The target is small ribosomal subunit protein uS15 from bacteria.

Target sequence: MVEKKTTNIAEKNNSKKDVKKNDSGSSEFQVTVFTKRIKTLTEHLKINKKDHNTRRGLMRLVGKRKKILSYLKGKSTDRYDSIIKSLGLRR

Starting nanobody, numbered sequentially along the chain: QVQLQESGGGLVQAGGSLRLSCAKSGRGLRPVVMGWFRQAPGKEREFVAAIDFPRNITNYADSVKGRFTILRDKGMNTAYLQMNSLEPEDTAVYYCAADIQPRNGPTFRIFWGQGTQVTVSS

A model of the two together, with the target as the first chain:
Amino acid sequence: MVEKKTTNIAEKNNSKKDVKKNDSGSSEFQVTVFTKRIKTLTEHLKINKKDHNTRRGLMRLVGKRKKILSYLKGKSTDRYDSIIKSLGLRR
Amino acid sequence: QVQLQESGGGLVQAGGSLRLSCAKSGRGLRPVVMGWFRQAPGKEREFVAAIDFPRNITNYADSVKGRFTILRDKGMNTAYLQMNSLEPEDTAVYYCAADIQPRNGPTFRIFWGQGTQVTVSS
Repeated sequence: MVEKKTTNIAEKNNSKKDVKKNDSGSSEFQVTVFTKRIKTLTEHLKINKKDHNTRRGLMRLVGKRKKILSYLKGKSTDRYDSIIKSLGLRR
Repeated sequence: QVQLQESGGGLVQAGGSLRLSCAKSGRGLRPVVMGWFRQAPGKEREFVAAIDFPRNITNYADSVKGRFTILRDKGMNTAYLQMNSLEPEDTAVYYCAADIQPRNGPTFRIFWGQGTQVTVSS
């Protein structure tokens, strides 16, 4: 059971890796991904207003993105400003 | 079932150019964000570029801004990385990643390609 699952599970389970794992620029990719997922779920919930499981998932994604953005801002103001401008956040 | 296939890597002299491709194959799910990463020997994998497919919004690492361009195809299955003004420091295995959205529901997955070698000689 040890072999091939390590790579796939790490990519699927990204729970521990999402949090300040490294500074190789993966923060920008993760913020981009989370921003798109947040938008998708927000549109879904406009139509499916009683989908409370999806609403909880949306709130979790918002929290994850906030943590990554806070980490990035502490690490590099320039990288933070660039990604915020690129994605149209804080406007 | 879903696979990402990188191509276009190879050996090039400093100052040269290469174009990498990353094509999604498999079921009818569409990528919504695609990106490129690279890993040089003995170093951690680092972000290079990302693109939001529907809106064509791009992001780049500072080390490649102005030299690399990420593009998408009209069919929404392929991302390209145009690499110009290559330097020996760009030598690495380049990996494609994609966030793929299912048609119904909130489950998302990130898929990775196997990588393609880019070698820049001086």

All structures and binding effects here are computed predictions, not measurements.

## Step 1: D52E

With D52E, predicted association with the target is favored over the starting design. In CDR2, Asp52 only grazes target Lys36, whereas Glu52 lies against it and forms a salt bridge, probably helped by its extra reach. The binder also repositions: its Ala50 meets target Phe29, its Pro106 meets Thr54, and its Phe53 gains a backbone hydrogen bond to Lys36. This design becomes the baseline.

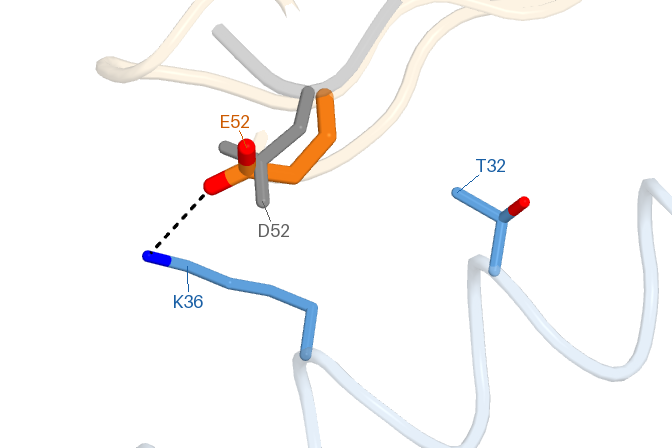
D52E near target Thr32 and Lys36, with the old side chain gray, the new one orange and target residues blue. The close-ups each come from a single predicted structure, whose polar contacts are dashed; some don't hold up in repeat predictions, and the text doesn't count them.

## Step 2: N59D

The predicted effect of N59D on binding is a large reduction from the baseline. Asn59 in CDR2 hydrogen-bonds to target Thr32 and Ser86 and rests on Ile83. The variant cannot be placed reliably, perhaps because aspartate brings a charge and lacks the amide's hydrogen-bond donor.

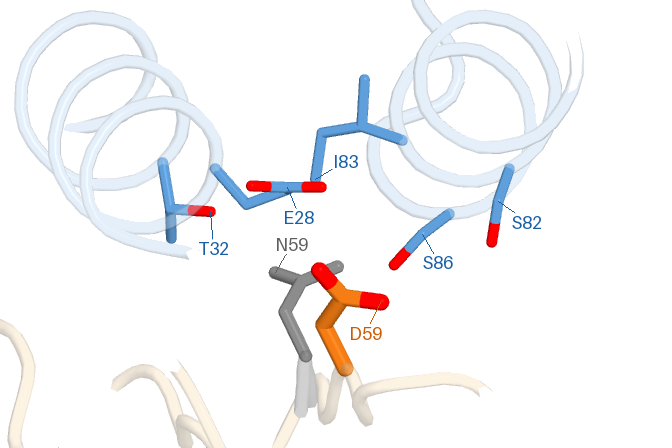
N59D among target Glu28, Thr32, Ile83 and Ser86.

## Step 3: P54L, R55E, N59K, A97M

Compared with the baseline, this binder shows a large predicted loss of affinity, and its position is uncertain. Pro54 and Ala97 only brush target Lys36 and Phe29, respectively, and Arg55 sits near the like-charged target Lys39. Replacing the hydrogen-bonding Asn59 is a plausible cause, but no swap is isolated.

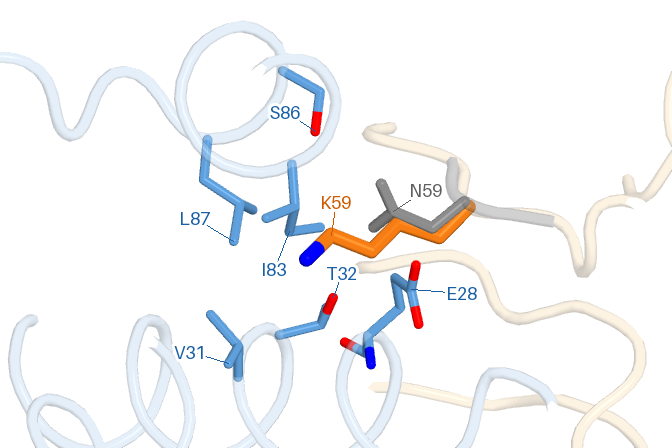
N59K overlaid on the earlier pose, near target Thr32, Ile83 and Ser86.

## Step 4: V33F

With V33F, predicted association is strongly disfavored relative to the baseline. The binder's Val33, in CDR1, nestles among target Phe29, Thr32, Val33 and Lys36. No dependable complex emerges with phenylalanine, suggesting that the ring does not fit this snug site.

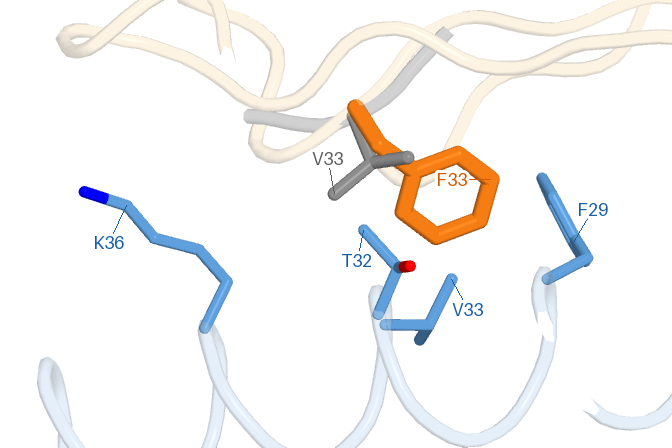
V33F overlaid on the earlier pose, beside target Phe29, Thr32, Val33 and Lys36.

## Step 5: E52G

The modelled effect of E52G is a reduction in binding from the baseline. Glycine hardly reaches target Lys36, giving up both the side-chain contact and the salt bridge of Glu52. The glutamate stays.

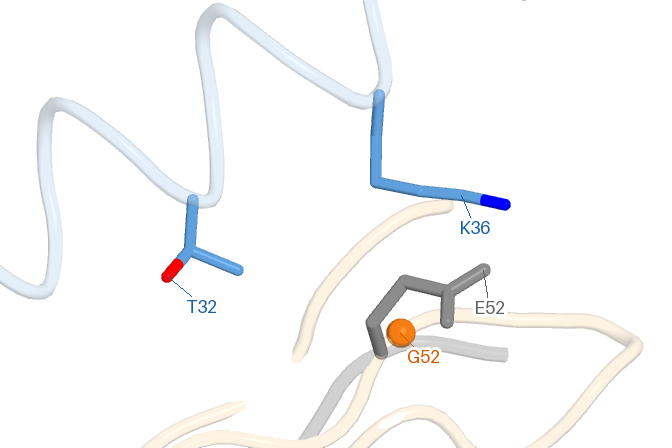
E52G near target Thr32 and Lys36.

## Step 6: I57P, D99L, I100L, Q101K

Against the baseline, this binder shows a steep drop in predicted affinity and has no reliable placement. Ile57 lies against target Ser86 and Leu87, while Asp99 in CDR3 touches target Val33 and pairs with Arg37. Ile100 and Gln101 make little or no contact. Losing the salt bridge or constraining CDR2 with proline could each contribute.

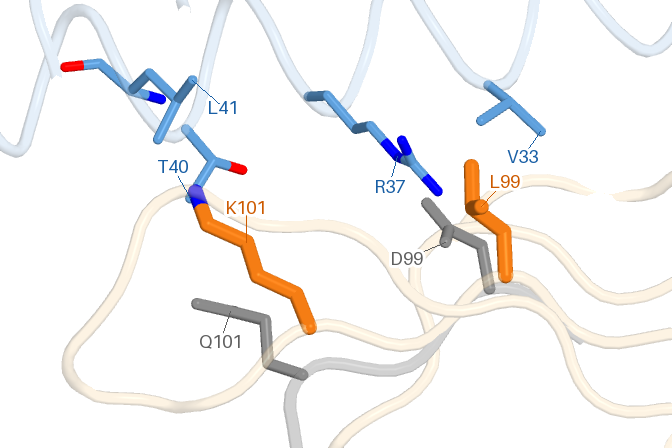
D99L and Q101K overlaid on the earlier pose, near target Val33, Arg37 and Thr40.

## Step 7: T58Q, D99I, F108M, I110E

With these swaps, computed association is heavily disfavored relative to the baseline, and the binding mode is unresolved. Isoleucine cannot keep Asp99's salt bridge, and methionine replaces the CDR3 ring that covers target Arg37, Thr40 and Leu41. Thr58 and Ile110 are marginal contacts. The swaps' separate effects are unknown.

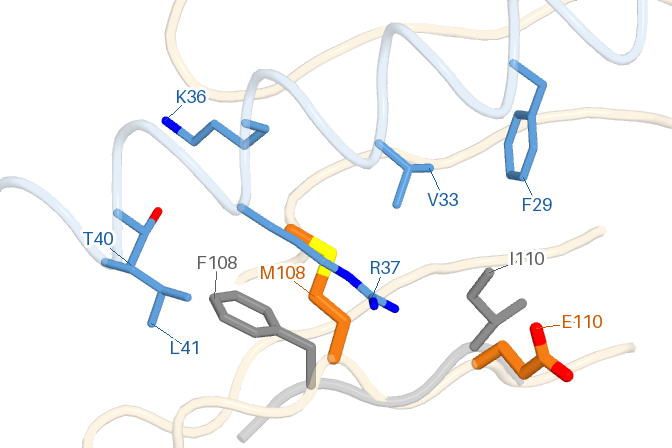
F108M and I110E overlaid on the earlier pose, near target Phe29, Arg37, Thr40 and Leu41.

## Step 8: V33L

Judged against the baseline, V33L brings a large reduction in predicted binding. Leucine is hydrophobic like valine, but longer and differently branched, and the model finds no convincing fit. As with phenylalanine, the space by target Phe29 and Thr32 seems to suit the smaller residue.

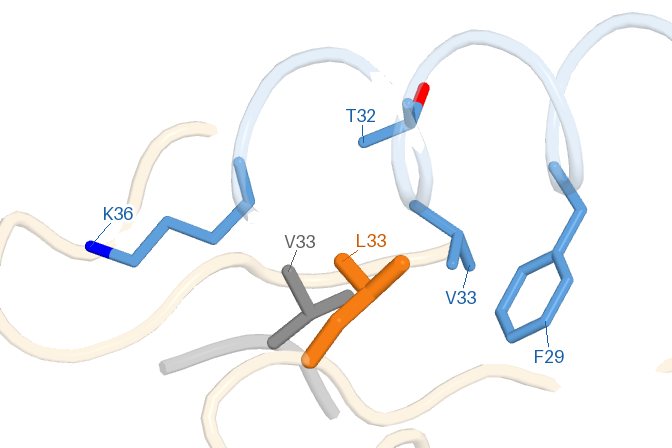
V33L beside target Phe29, Thr32, Val33 and Lys36.

## Step 9: P54E, I57K, D99L, I100L

This binder shows a major loss of expected affinity relative to the baseline, with no trustworthy pose. Pro54 and Ile100 have little contact to lose, but the swaps also replace Ile57, beside target Ser86 and Leu87, and the partner of target Arg37. Removing Asp99 is a recurring suspect, so far always accompanied by other swaps.

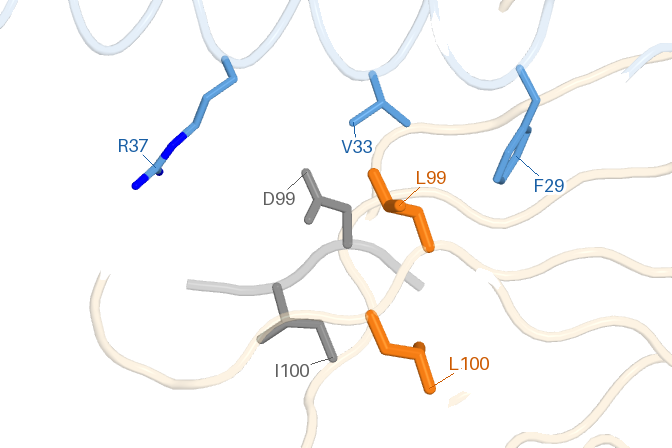
D99L and I100L near target Phe29, Val33 and Arg37.

## Step 10: N59H

With N59H, predicted association is strongly disfavored against the baseline, and the placement is uncertain. Histidine can form hydrogen bonds, but its ring may not reproduce asparagine's geometry between target Thr32 and Ser86. Together with the aspartate result, this suggests that polarity alone is insufficient.

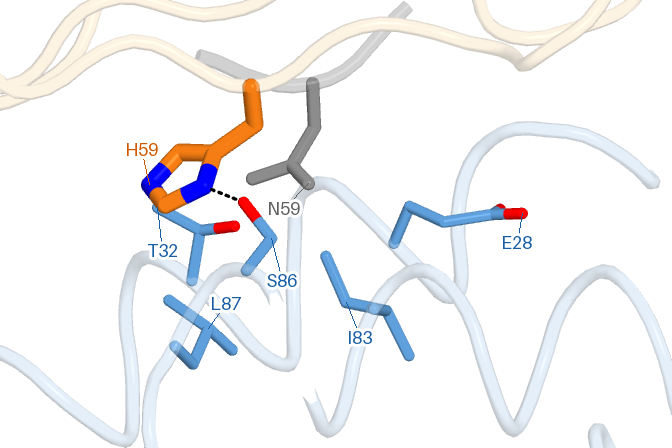
N59H among target Thr32, Ile83, Ser86 and Leu87.

## Step 11: A50W

The computed effect of A50W is a sharp reduction in binding from the baseline. The methyl group of Ala50 in CDR2 already touches target Phe29. Tryptophan yields no well-defined complex, probably because its bulk keeps the surfaces apart.

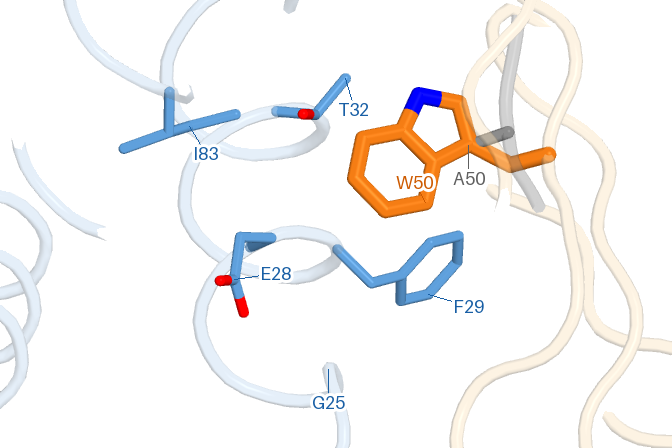
A50W near target Glu28, Phe29 and Thr32.

## Step 12: R55E

Compared with the baseline, the binder carrying R55E shows a large predicted gain in affinity. Arg55 holds a positive charge near target Lys39, whereas Glu55 forms a salt bridge with Lys36. As the pose adjusts, the binder's Glu52 switches from Lys36 to Lys39, so each lysine has an acidic partner.

The binder's Ala97 also settles against target Phe29, while Ile57's close contact and Asn59's hydrogen bond with target Ser86 are lost. Turning repulsion into attraction apparently outweighs those losses, and it suggests that the trouble in step 3 involved the other swaps. This is the new baseline.

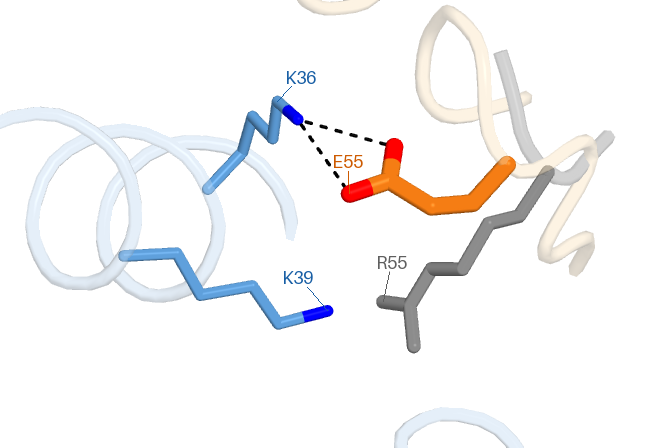
R55E beside target Lys36 and Lys39.

## Step 13: V32T, G35H, D99W, F111Y

For this binder, modelled association is heavily disfavored relative to the baseline, and no clear pose results. In CDR1, threonine makes Val32's contact with target Lys36 more polar, and histidine adds bulk where Gly35 skims target Phe29. Tryptophan removes Asp99's salt bridge, while Phe111 has no lasting contact. Crowding and lost charge pairing are both possible causes.

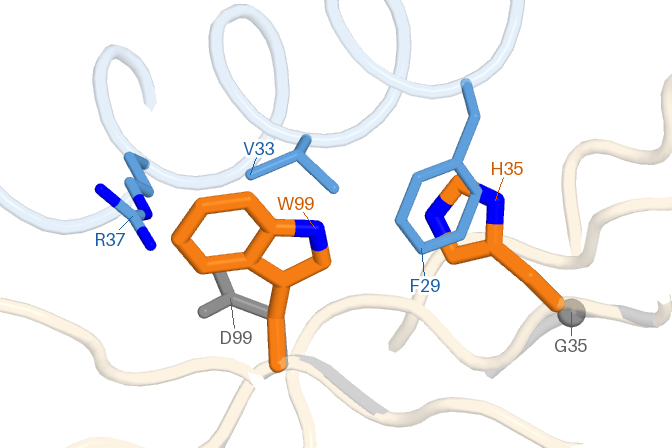
D99W and G35H overlaid on the earlier pose, near target Phe29, Val33 and Arg37.

## Step 14: R30Y, F53I, E55Y, F108P

The predicted effect of these swaps is a large reduction in binding from the baseline. In a shifted pose, Tyr55 loses the salt bridge to target Lys36, and Pro108 keeps Arg37 but gives up Thr40 and Leu41. Either loss could matter. Ile53 preserves the backbone hydrogen bond to Lys36, and position 30 has no steady contact before or after.

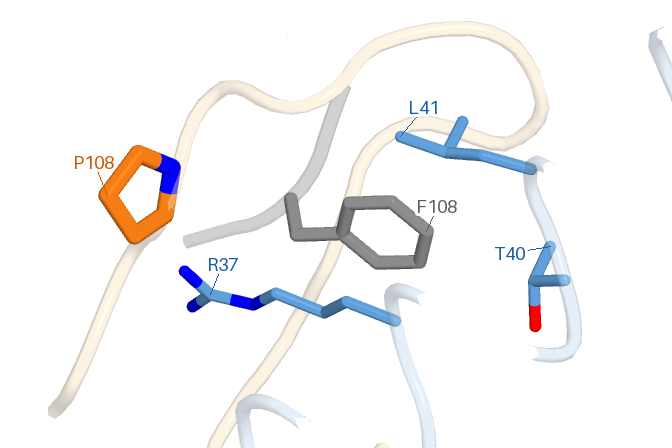
F108P near target Arg37, Thr40 and Leu41.

## Step 15: I57K, T58A, Q101K, P106L

Relative to the baseline, this binder shows a gain in predicted affinity. The pose moves, and Leu106 in CDR3 lies against target Leu41 and His44, where Pro106 touched Thr54. This hydrophobic contact may explain the gain, though it is not tested alone.

Ala58 and Lys101, like the residues they replace, only graze target Ser86 and Thr40, respectively. Lys57 puts a like charge near target Lys39, a possible cost. All four swaps enter the baseline.

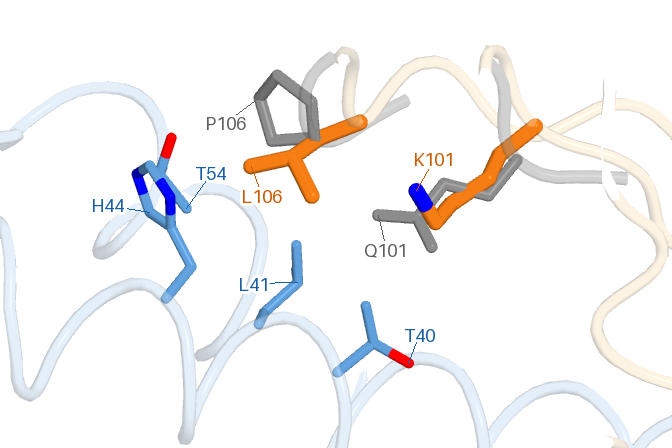
P106L and Q101K near target Thr40, Leu41, His44 and Thr54.

## Step 16: M34A

With M34A, predicted association is about on par with the baseline. The pose shifts, but either residue at this CDR1 position makes only glancing contact with target Phe29, so there seems little to gain or lose. Met34 is retained.

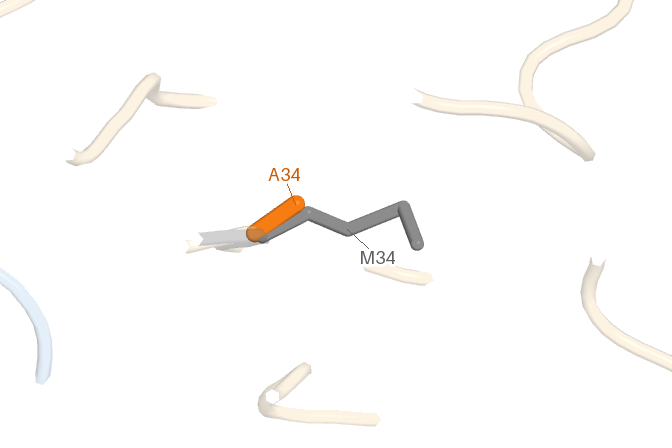
M34A with the old binder overlaid on the new pose and no target residue close enough to draw.

## Step 17: D99L

The computed effect of D99L alone is a large reduction in binding from the baseline, leaving no credible pose. Leucine might touch target Val33 as Asp99 does, but cannot pair with Arg37. This points to the salt bridge as an anchor and fits every earlier variant lacking Asp99.

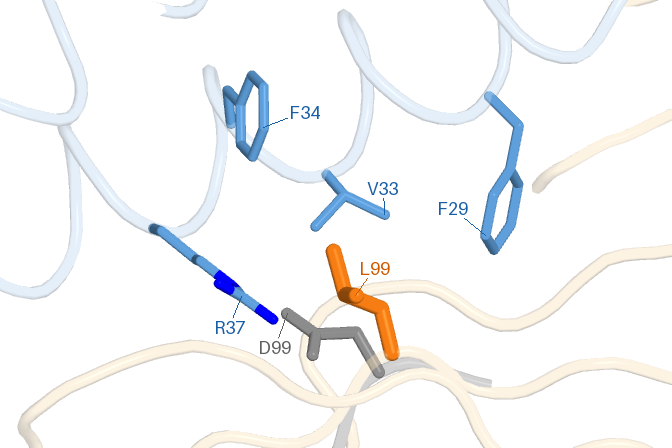
D99L overlaid on the earlier pose, near target Phe29, Val33 and Arg37.

## Step 18: V33I, E52D, K101Y, F108Y

Compared with the baseline, this binder shows a large loss of predicted affinity. Ile33 keeps valine's contacts, Asp52 pairs with target Lys36 instead of Lys39, and Tyr101 gains a hydrogen bond to Thr40. Tyr108 keeps target Arg37 but trades Thr40 and Leu41 for Phe34.

In the shifted pose, the binder also loses Phe53's backbone hydrogen bond to Lys36 and Leu106's contact with His44. These losses may outweigh the new contacts, but no single swap can be blamed.

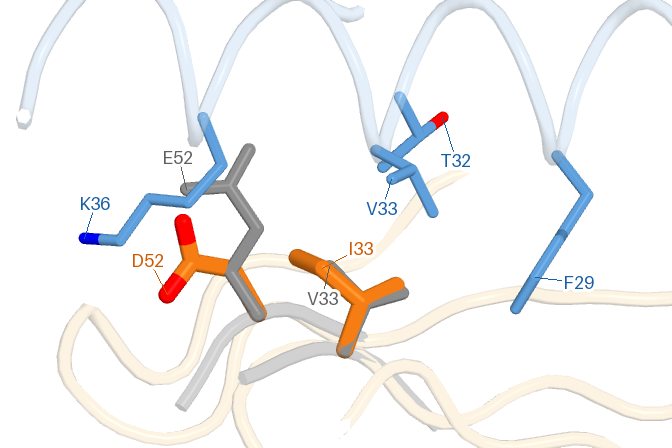
V33I and E52D near target Phe29, Thr32, Val33 and Lys36, with the old binder overlaid on the new pose.

## The resulting design

The best design comes from step 15 and carries D52E, R55E, I57K, T58A, Q101K and P106L. It is predicted to bind far better than the start, with a confidently modelled interface.

Final sequence: QVQLQESGGGLVQAGGSLRLSCAKSGRGLRPVVMGWFRQAPGKEREFVAAIEFPENKANYADSVKGRFTILRDKGMNTAYLQMNSLEPEDTAVYYCAADIKPRNGLTFRIFWGQGTQVTVSS

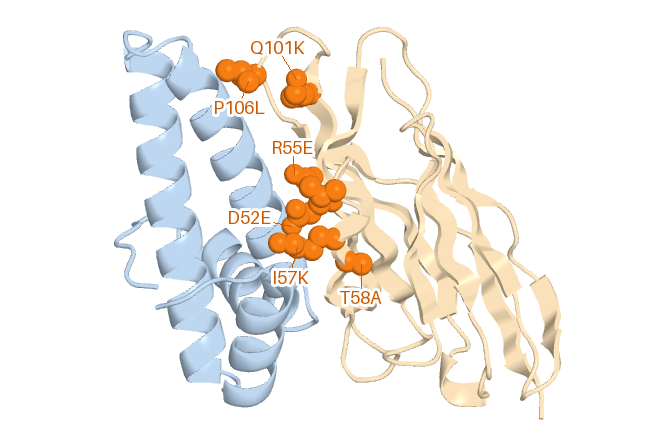
The whole final complex, with the target pale blue, the binder pale orange and side chains that differ from the start as orange spheres.

## What the target wants

The predictions favor acidic partners for the target's basic helix face: Glu52 for Lys39, Glu55 for Lys36 and Asp99 for Arg37. They also favor compact residues near target Phe29 and Thr32, namely the binder's Val33 and Ala50, with Asn59 supplying a hydrogen bond to Thr32.

Hydrophobic Phe108 and Leu106 cover the patch around target Leu41, though neither is tested alone. The framework, never varied, adds Phe37 and Phe47 against target Phe29, and hydrogen bonds from Glu44, Arg45 and Phe47 to target Ser24.

The predictions argue against enlarging binder positions 33 or 50, replacing Asn59, removing the acids at 52 or 99, or keeping arginine at 55.